# An antibody Fv against a Nonomuraea STAS domain

## The starting design

The target was a STAS domain-containing protein from Nonomuraea, and the binder was an antibody Fv. All structures and effects described here were computed from models of the interface, and none was measured.

Target: MLPFTLSCQHLPGGAVISVVGDVDATTSAHLDAYIAQLRRAPGDHLVFNLQKMPFLDSSGLNVLLNARKLAHQHGGEIHLANIQPAPARMLQITGVGQFLPLYDTLGHAITAMLAFARPRPPAAPETRGDVSV

Starting design: VH: DVQLQESGPSLVKPSQTLSLTCSVTGDSVADGVWSWIRKFPGNRLEYMGYVSHFLGEDYNPSLKSRISITRDTSKNQYYLDLNSVTTEDTATYYCANMGRAYWGQGTLVTVSA VL: DIVLTQSPATLSVTPGNSVSLSCRASQSITPKLHWYQQKSHESPRLLIKFVSQLQSGIPSRFSGSGSGTDFTLSINSVETEDFGMYFCQQMYEGVGTFGGGTKLEIK

The two are predicted to dock like this:
């Protein structure tokens, strides 16, 4: 059992989210809440560093798809980097991989995000709510 | 290995409903994104829509009033229903799993009186 | 409605030469642009997804580039098995749409 740990680093136009441990029915709500709290604007690009995520099930997949849906509705995108073989197979079997860009390194994902994305103005205090409730 | 096979009528009269079946072996229609694409005379491709567990279903806006894509997991099949066809619906119809890059061989459907 | 315009409609090339096929979108669609090949009497085959990601089993002479509204499929040293139709597809909005295609044929 790996401890489930999330961290993030904000960049112009979005954030990098590092996921450590399994994303499943016991952890997916935590990931969902974390994404909602860190997002500064609904159109932010989100880059997921998945190097240390050995497992992904349908509940985790739904979290990623919901995050993608919101970003896409506002001109953003979700980017997945360093995906391990088992989660990658899950994306392939479910067909979701055709909707989520995959990258072999975090650097490639960040470079692609910056090259493909339109920079957003900082999501000043009025769009970055405090969700510590 | 995964195989997709289209079946259904090769000739349909105008105003009728075109109904096609995609039979899937080697994979389950309960998971994944299962699509219908058609190729018109003149080689133009049109993505008609898909059905999936995780993404629901979605349809090309030009067809949304008359298209339905459904699945039957017990038979491992999924279906295309296209209502009120005209001669402009004459095309080769493909079923496909776009995420696994599997396609059926295609079936020509002619709409003619 | 996102329109994809492919040019040229037909491209004649001698095997061994390199070519570039253009796809232009009516609005920005990065990175949701894919490339398909369809040979005579075959189903479409995915070559490249998300602009530049070459699919497993596709020869390295194929590459994709571009951003915003302008995208290119490049074939370095065309081989005889490469002749056929090439389609770009956007997956940015809706179920996606295909371009009108470019026919690659022997000169």
């Amino acid at each position: 059992m790996l401890p489930f740990t999330l961290s993030c680093q904000h960049l112009p136009g979005g954030a990098v989210i590092s996921v450590v441990g399994d994303v499943d029915a016991t952890t997916s709500a935590h990931l969902d809440a974390y994404i909602a709290q860190l997002r500064r604007a609904p159109g932010d690009h989100l880059v997921f560093n998945l190097q240390k995520m050995p497992f992904l099930d349908s509940s985790g997949l739904n979290v990623l798809l919901n995050a993608r849906k919101l970003a896409h509705q506002h001109g953003g995108e979700i980017h997945l980097a360093n995906i391990q073989p088992a989660p990658a197979r899950m994306l392939q079997i479910t067909g979701v991989g055709q909707f989520l860009p995959l990258y072999d390194t975090l650097g490639h994902a960040i470079t692609a995000m910056l090259a493909f994305a339109r920079p957003r103005p900082p999501a000043a205090p009025e769009t970055r709510g405090d969700v510590s409730v | 290995d995964v195989q997709l096979q289209e079946s259904g009528p090769s000739l349909v009269k105008p105003s009728q409903t075109l109904s096609l079946t995609c039979s899937v072996t080697g994979d389950s229609v309960a998971d994944g994104v299962w699509s219908w694409i058609r190729k018109f005379p003149g080689n133009r491709l049109e993505y008609m829509g898909y059905v999936s567990h995780f993404l629901g279903e979605d349809y090309n806006p030009s067809l949304k009033s008359r298209i339905s894509i459904t699945r039957d997991t017990s038979k491992n099949q999924y279906y295309l229903d296209l209502n009120s066809v005209t001669t402009e619906d004459t095309a080769t119809y493909y079923c496909a799993n776009m995420g696994r890059a599997y396609w059926g061989q295609g079936t020509l459907v002619t709409v003619s009186a | 409605d996102i329109v994809l315009t492919q040019s040229p409609a037909t491209l004649s090339v001698t095997p061994g030469n390199s070519v570039s096929l253009s796809c232009r979108a009516s609005q920005s669609i990065t990175p949701k642009l894919h490339w398909y090949q369809q040979k005579s009497h075959e189903s479409p085959r995915l070559l490249i997804k998300f602009v530049s990601q070459l699919q497993s089993g596709i020869p390295s002479r194929f590459s994709g580039s571009g951003s915003g509204t302008d995208f290119t499929l490049s074939i370095n040293s065309v081989e005889t098995e490469d002749f056929g139709m090439y389609f770009c597809q956007q997956m940015y909005e809706g179920v996606g749409t295909f371009g009108g295609g470019t026919k690659l044929e022997i000169k």

Binder residues carry the prefix H: (heavy chain) or L: (light chain), and target residues have none. Numbering is sequential along each chain and follows no antibody scheme.

In the starting model, H:Y50, H:F54 and H:L55 of CDR-H2 covered a largely hydrophobic patch that included L61, L65 and F99. CDR-L1 lay against E77 and F116, where L:K32 formed a salt bridge with E77 but also sat near the like charge of R68. CDR-L2 met the loop from L100 to L102, and CDR-L3 reached H72 and F99. Each mutant was made from, and compared with, the current lead, initially this design.

## The heavy-chain loops

H:L55I changed a leucine that rested against L65 and F99. It was predicted to destabilize the complex severely. The model gave no reliable placement, so the cause is uncertain, but isoleucine branches closer to the backbone and may have fitted the patch poorly.

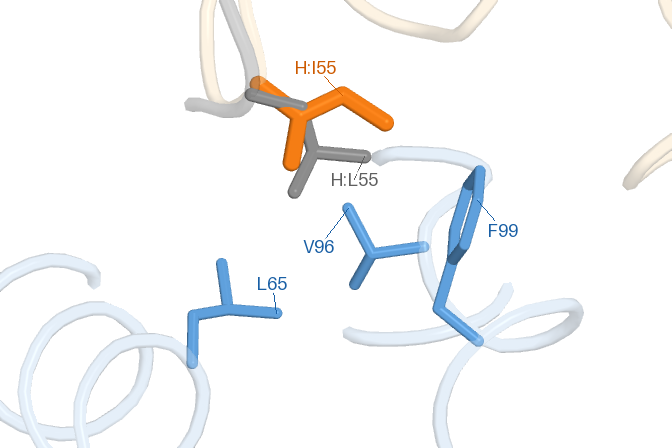
H:L55I near L65, V96 and F99, with the old side chain in gray, the new one in orange and target residues in blue. Dashes in these pictures mark polar contacts in a single prediction; the text goes by what most predictions agree on, which may be fewer bonds.

H:R100H replaced the CDR-H3 arginine that touched Q92. Predicted binding was weaker. The histidine could not be positioned with confidence, leaving no contacts to explain the loss; its rigid ring may have been awkward in this short loop.

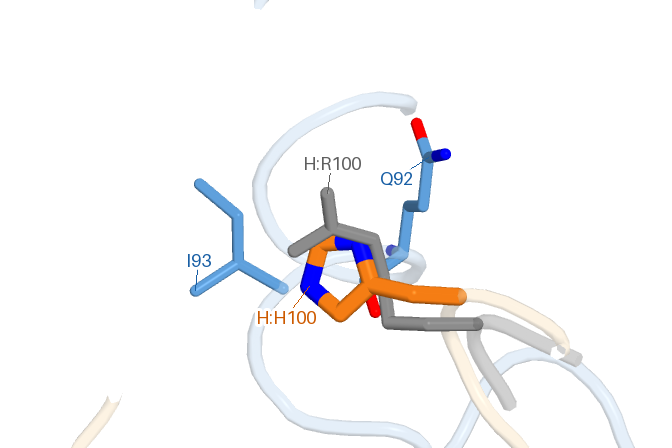
H:R100H with Q92 and I93.

## CDR-L1 beside E77 and F116

L:T30M lengthened a side chain that lay against F116. Predicted binding hardly moved, and the change was not kept. Methionine touched the same ring, so its extra length apparently added nothing useful.

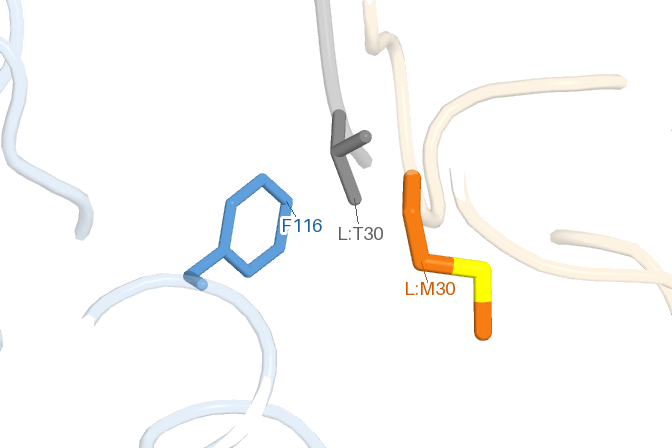
L:T30M beside F116.

Next door, L:P31V replaced a proline in contact with E77 and F116. This was predicted to stabilize the complex greatly, and the mutant became the current lead. Valine kept F116 and reached H79 and P101, while L:T30 gained contact with H45 and a hydrogen bond to E77. A compact nonpolar side chain probably suited this hollow, and removing proline's backbone constraint may have let its neighbour settle.

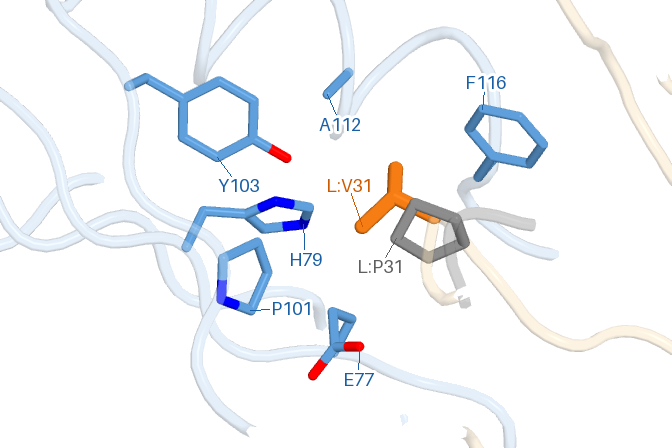
L:P31V among E77, H79, P101 and F116.

L:V31W put the largest side chain where valine touched H79, P101 and F116. Predicted binding was much weaker, so valine stayed. No dependable pose emerged, and the likeliest reading is that the indole ring was too big for the space.

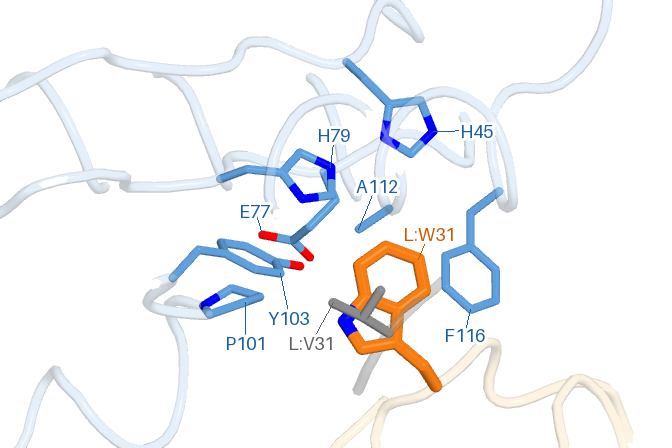
L:V31W with H79, P101, Y103 and F116.

## Around F99 and the flanking contacts

L:G94F added a side chain at a CDR-L3 position that had made no consistent target contact. Predicted binding strengthened, and the change was carried forward with L:P31V. The ring lay against R68 and F99, and the backbone of L:Y92 gained a hydrogen bond to R68. In exchange, H:Y50 lost F99, L:T30 lost H45, and L:Y92 lost a hydrogen bond to the G76 backbone. An aromatic ring can pair well with both arginine and phenylalanine, which probably outweighed those losses.

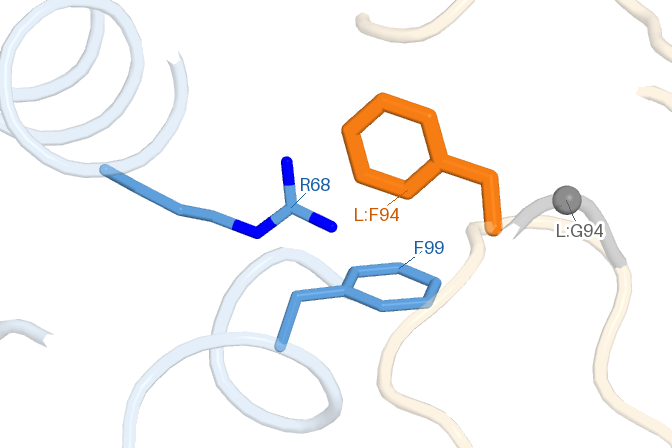
L:G94F with R68 and F99, the old binder laid onto the new pose.

L:T30D altered the threonine that now touched and hydrogen-bonded to E77. A large destabilization was predicted. Aspartate contacted F116 instead, L:K32 lost a hydrogen bond to H72, and both H:F54 and H:L55 lost V96. Since neutral methionine had been tolerated earlier, repulsion from E77 was the likely cause, with effects reaching across the interface.

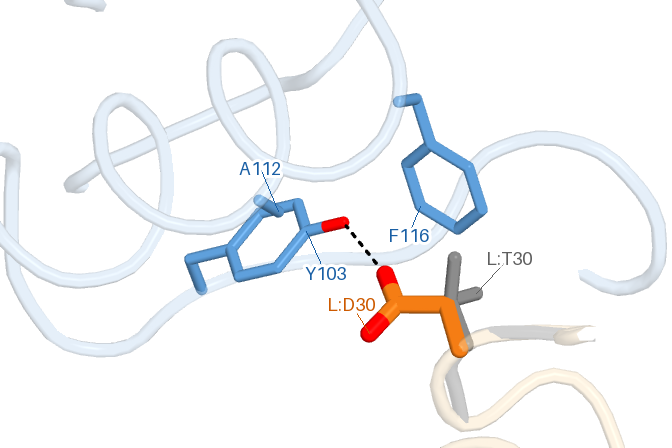
L:T30D near Y103, A112 and F116, the old binder laid onto the new pose.

H:F54V shrank a ring that spanned S58, L61, L65, T94 and V96. The complex was predicted to be about as stable as before, and phenylalanine was retained. Valine touched only T94 and V96, suggesting that the ring's wider reach contributed less than it appeared to.

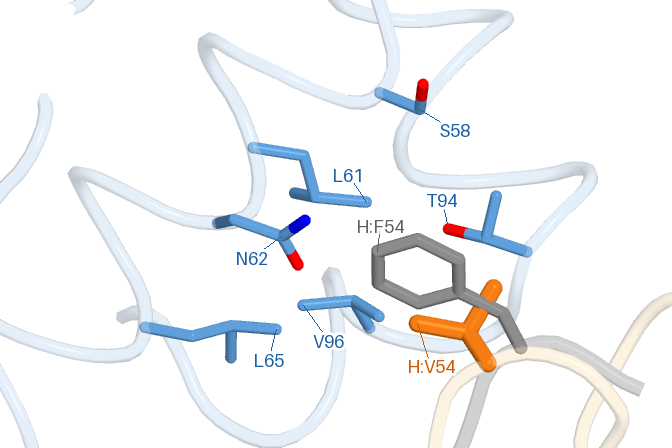
H:F54V with S58, L61, L65, T94 and V96.

L:F94T exchanged the ring lying against R68 and F99 for a small polar side chain. Predicted binding fell sharply. Threonine kept F99 but lost R68, and a contact gained between H:L55 and L65 did not compensate. Together with the glycine result, this pointed to the value of a side chain large enough to reach both partners.

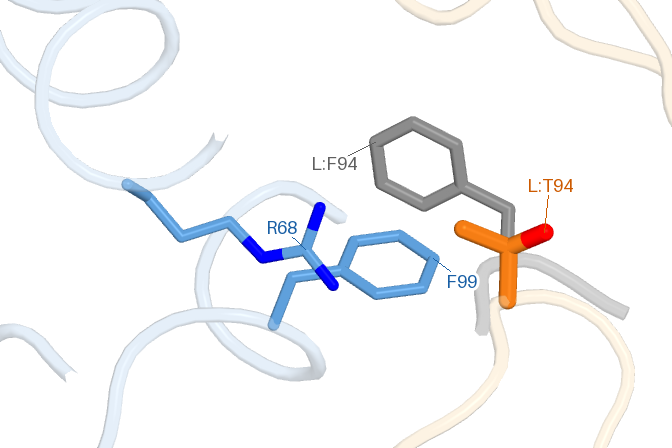
L:F94T with R68 and F99.

H:V33I slightly enlarged the CDR-H1 residue resting on G95. It left predicted stability essentially unchanged and was not adopted. Isoleucine added F99, perhaps to little effect because other binder residues already covered that ring.

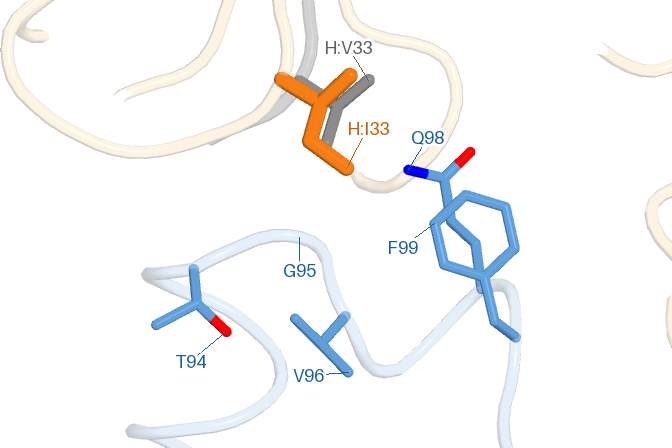
H:V33I near G95, V96 and F99.

## CDR-L3 along H72 and Q98

L:Y92S removed a ring that lay against H72 and hydrogen-bonded to its backbone; the tyrosine's own backbone bonded to R68 and H72. The change was predicted to destabilize the complex. Serine kept only the backbone bond to R68, while L:K32 lost its hold on H72 and its bond to the F99 backbone. Tyrosine therefore seemed to support a network extending into CDR-L1.

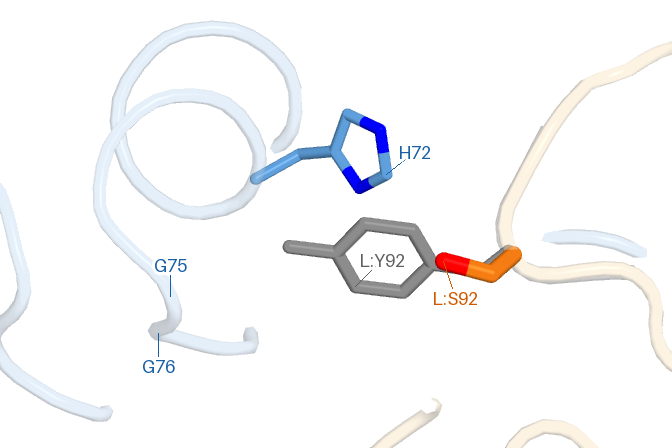
L:Y92S beside H72, G75 and G76.

L:M91S shortened a methionine that touched F99. Predicted binding was stronger, making this mutant the current lead. Serine preserved the F99 contact and added a hydrogen bond to the Q98 backbone. Its hydroxyl probably satisfied a polar group that methionine had not.

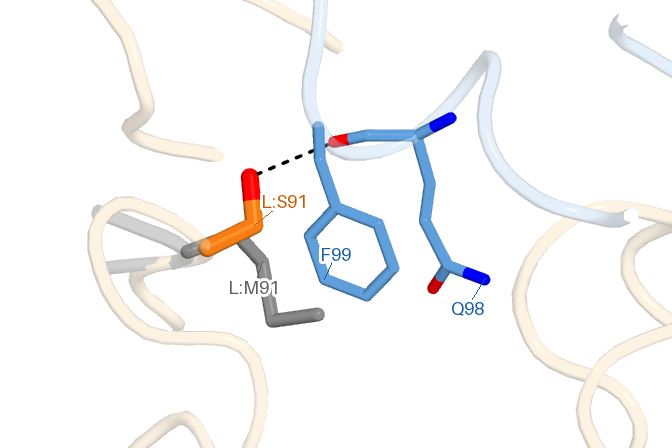
L:M91S with Q98 and F99.

## CDR-H3 and the CDR-L1 hollow

H:R100T again replaced the arginine touching Q92. It made no appreciable difference to predicted binding, and arginine stayed. Threonine had no persistent target contact, so the Q92 contact appeared dispensable. The earlier histidine result more likely reflected that residue's own fit, although it came from a different lead.

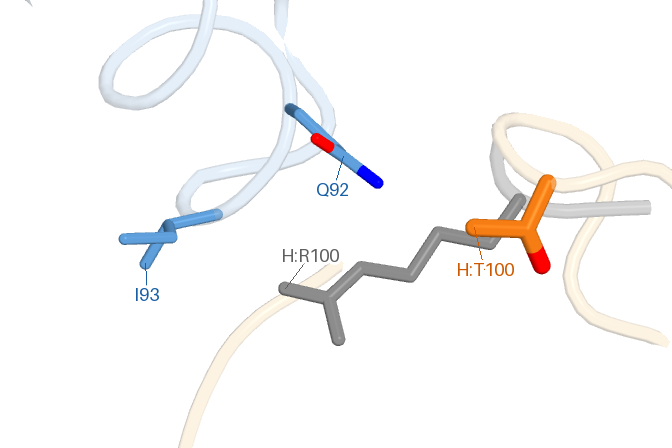
H:R100T near Q92 and I93.

L:V31L extended the valine then sitting against P101 and F116. Predicted binding weakened, and the change was dropped. Leucine kept F116 but traded P101 for Y103; L:T30 gained F116, and L:Q53 lost its hydrogen bond to the L102 backbone. As with tryptophan, though less severely, extra bulk probably disturbed the fit.

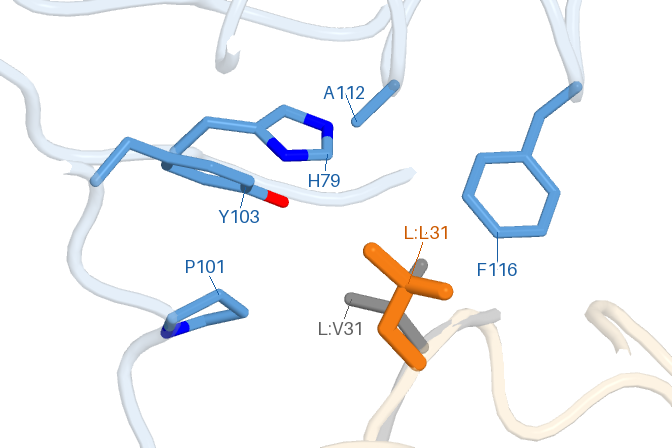
L:V31L among P101, Y103 and F116.

## The assembled interface

The best design overall carried L:P31V/L:M91S/L:G94F and the original heavy chain. Its interface was modelled with confidence, and its predicted binding was much stronger than that of the starting design.

Final design: VH: DVQLQESGPSLVKPSQTLSLTCSVTGDSVADGVWSWIRKFPGNRLEYMGYVSHFLGEDYNPSLKSRISITRDTSKNQYYLDLNSVTTEDTATYYCANMGRAYWGQGTLVTVSA VL: DIVLTQSPATLSVTPGNSVSLSCRASQSITVKLHWYQQKSHESPRLLIKFVSQLQSGIPSRFSGSGSGTDFTLSINSVETEDFGMYFCQQSYEFVGTFGGGTKLEIK

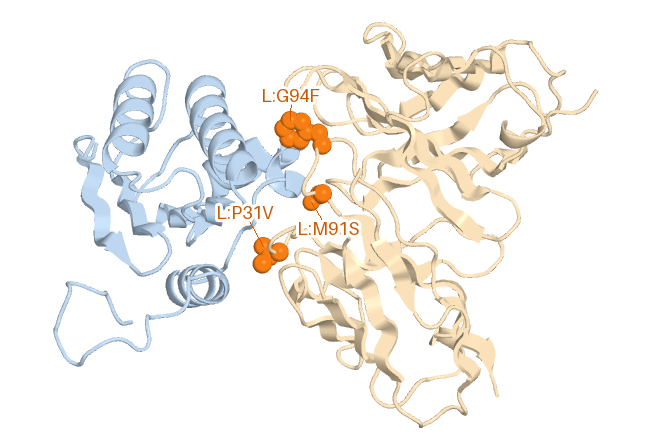
The whole final complex, with the target in pale blue, the binder in pale orange and the side chains that differ from the start as orange spheres.

## What this target wants

The predictions favored a compact valine at L:31 against P101 and F116, an aromatic ring at L:94 against R68 and F99, and a small hydroxyl side chain at L:91 for the Q98 backbone. They also favored keeping L:Y92 at H72 and H:L55 on the hydrophobic patch. L:K32 and L:Q53 supplied polar contacts in the final model but were never varied.

There was more latitude at H:33, H:54 and H:100, where isoleucine, valine and threonine respectively were neutral, as was methionine at L:30. The models argued against a negative charge at L:30 beside E77, proline or anything larger than valine at L:31, small side chains at L:92 or L:94, isoleucine at H:55 and histidine at H:100.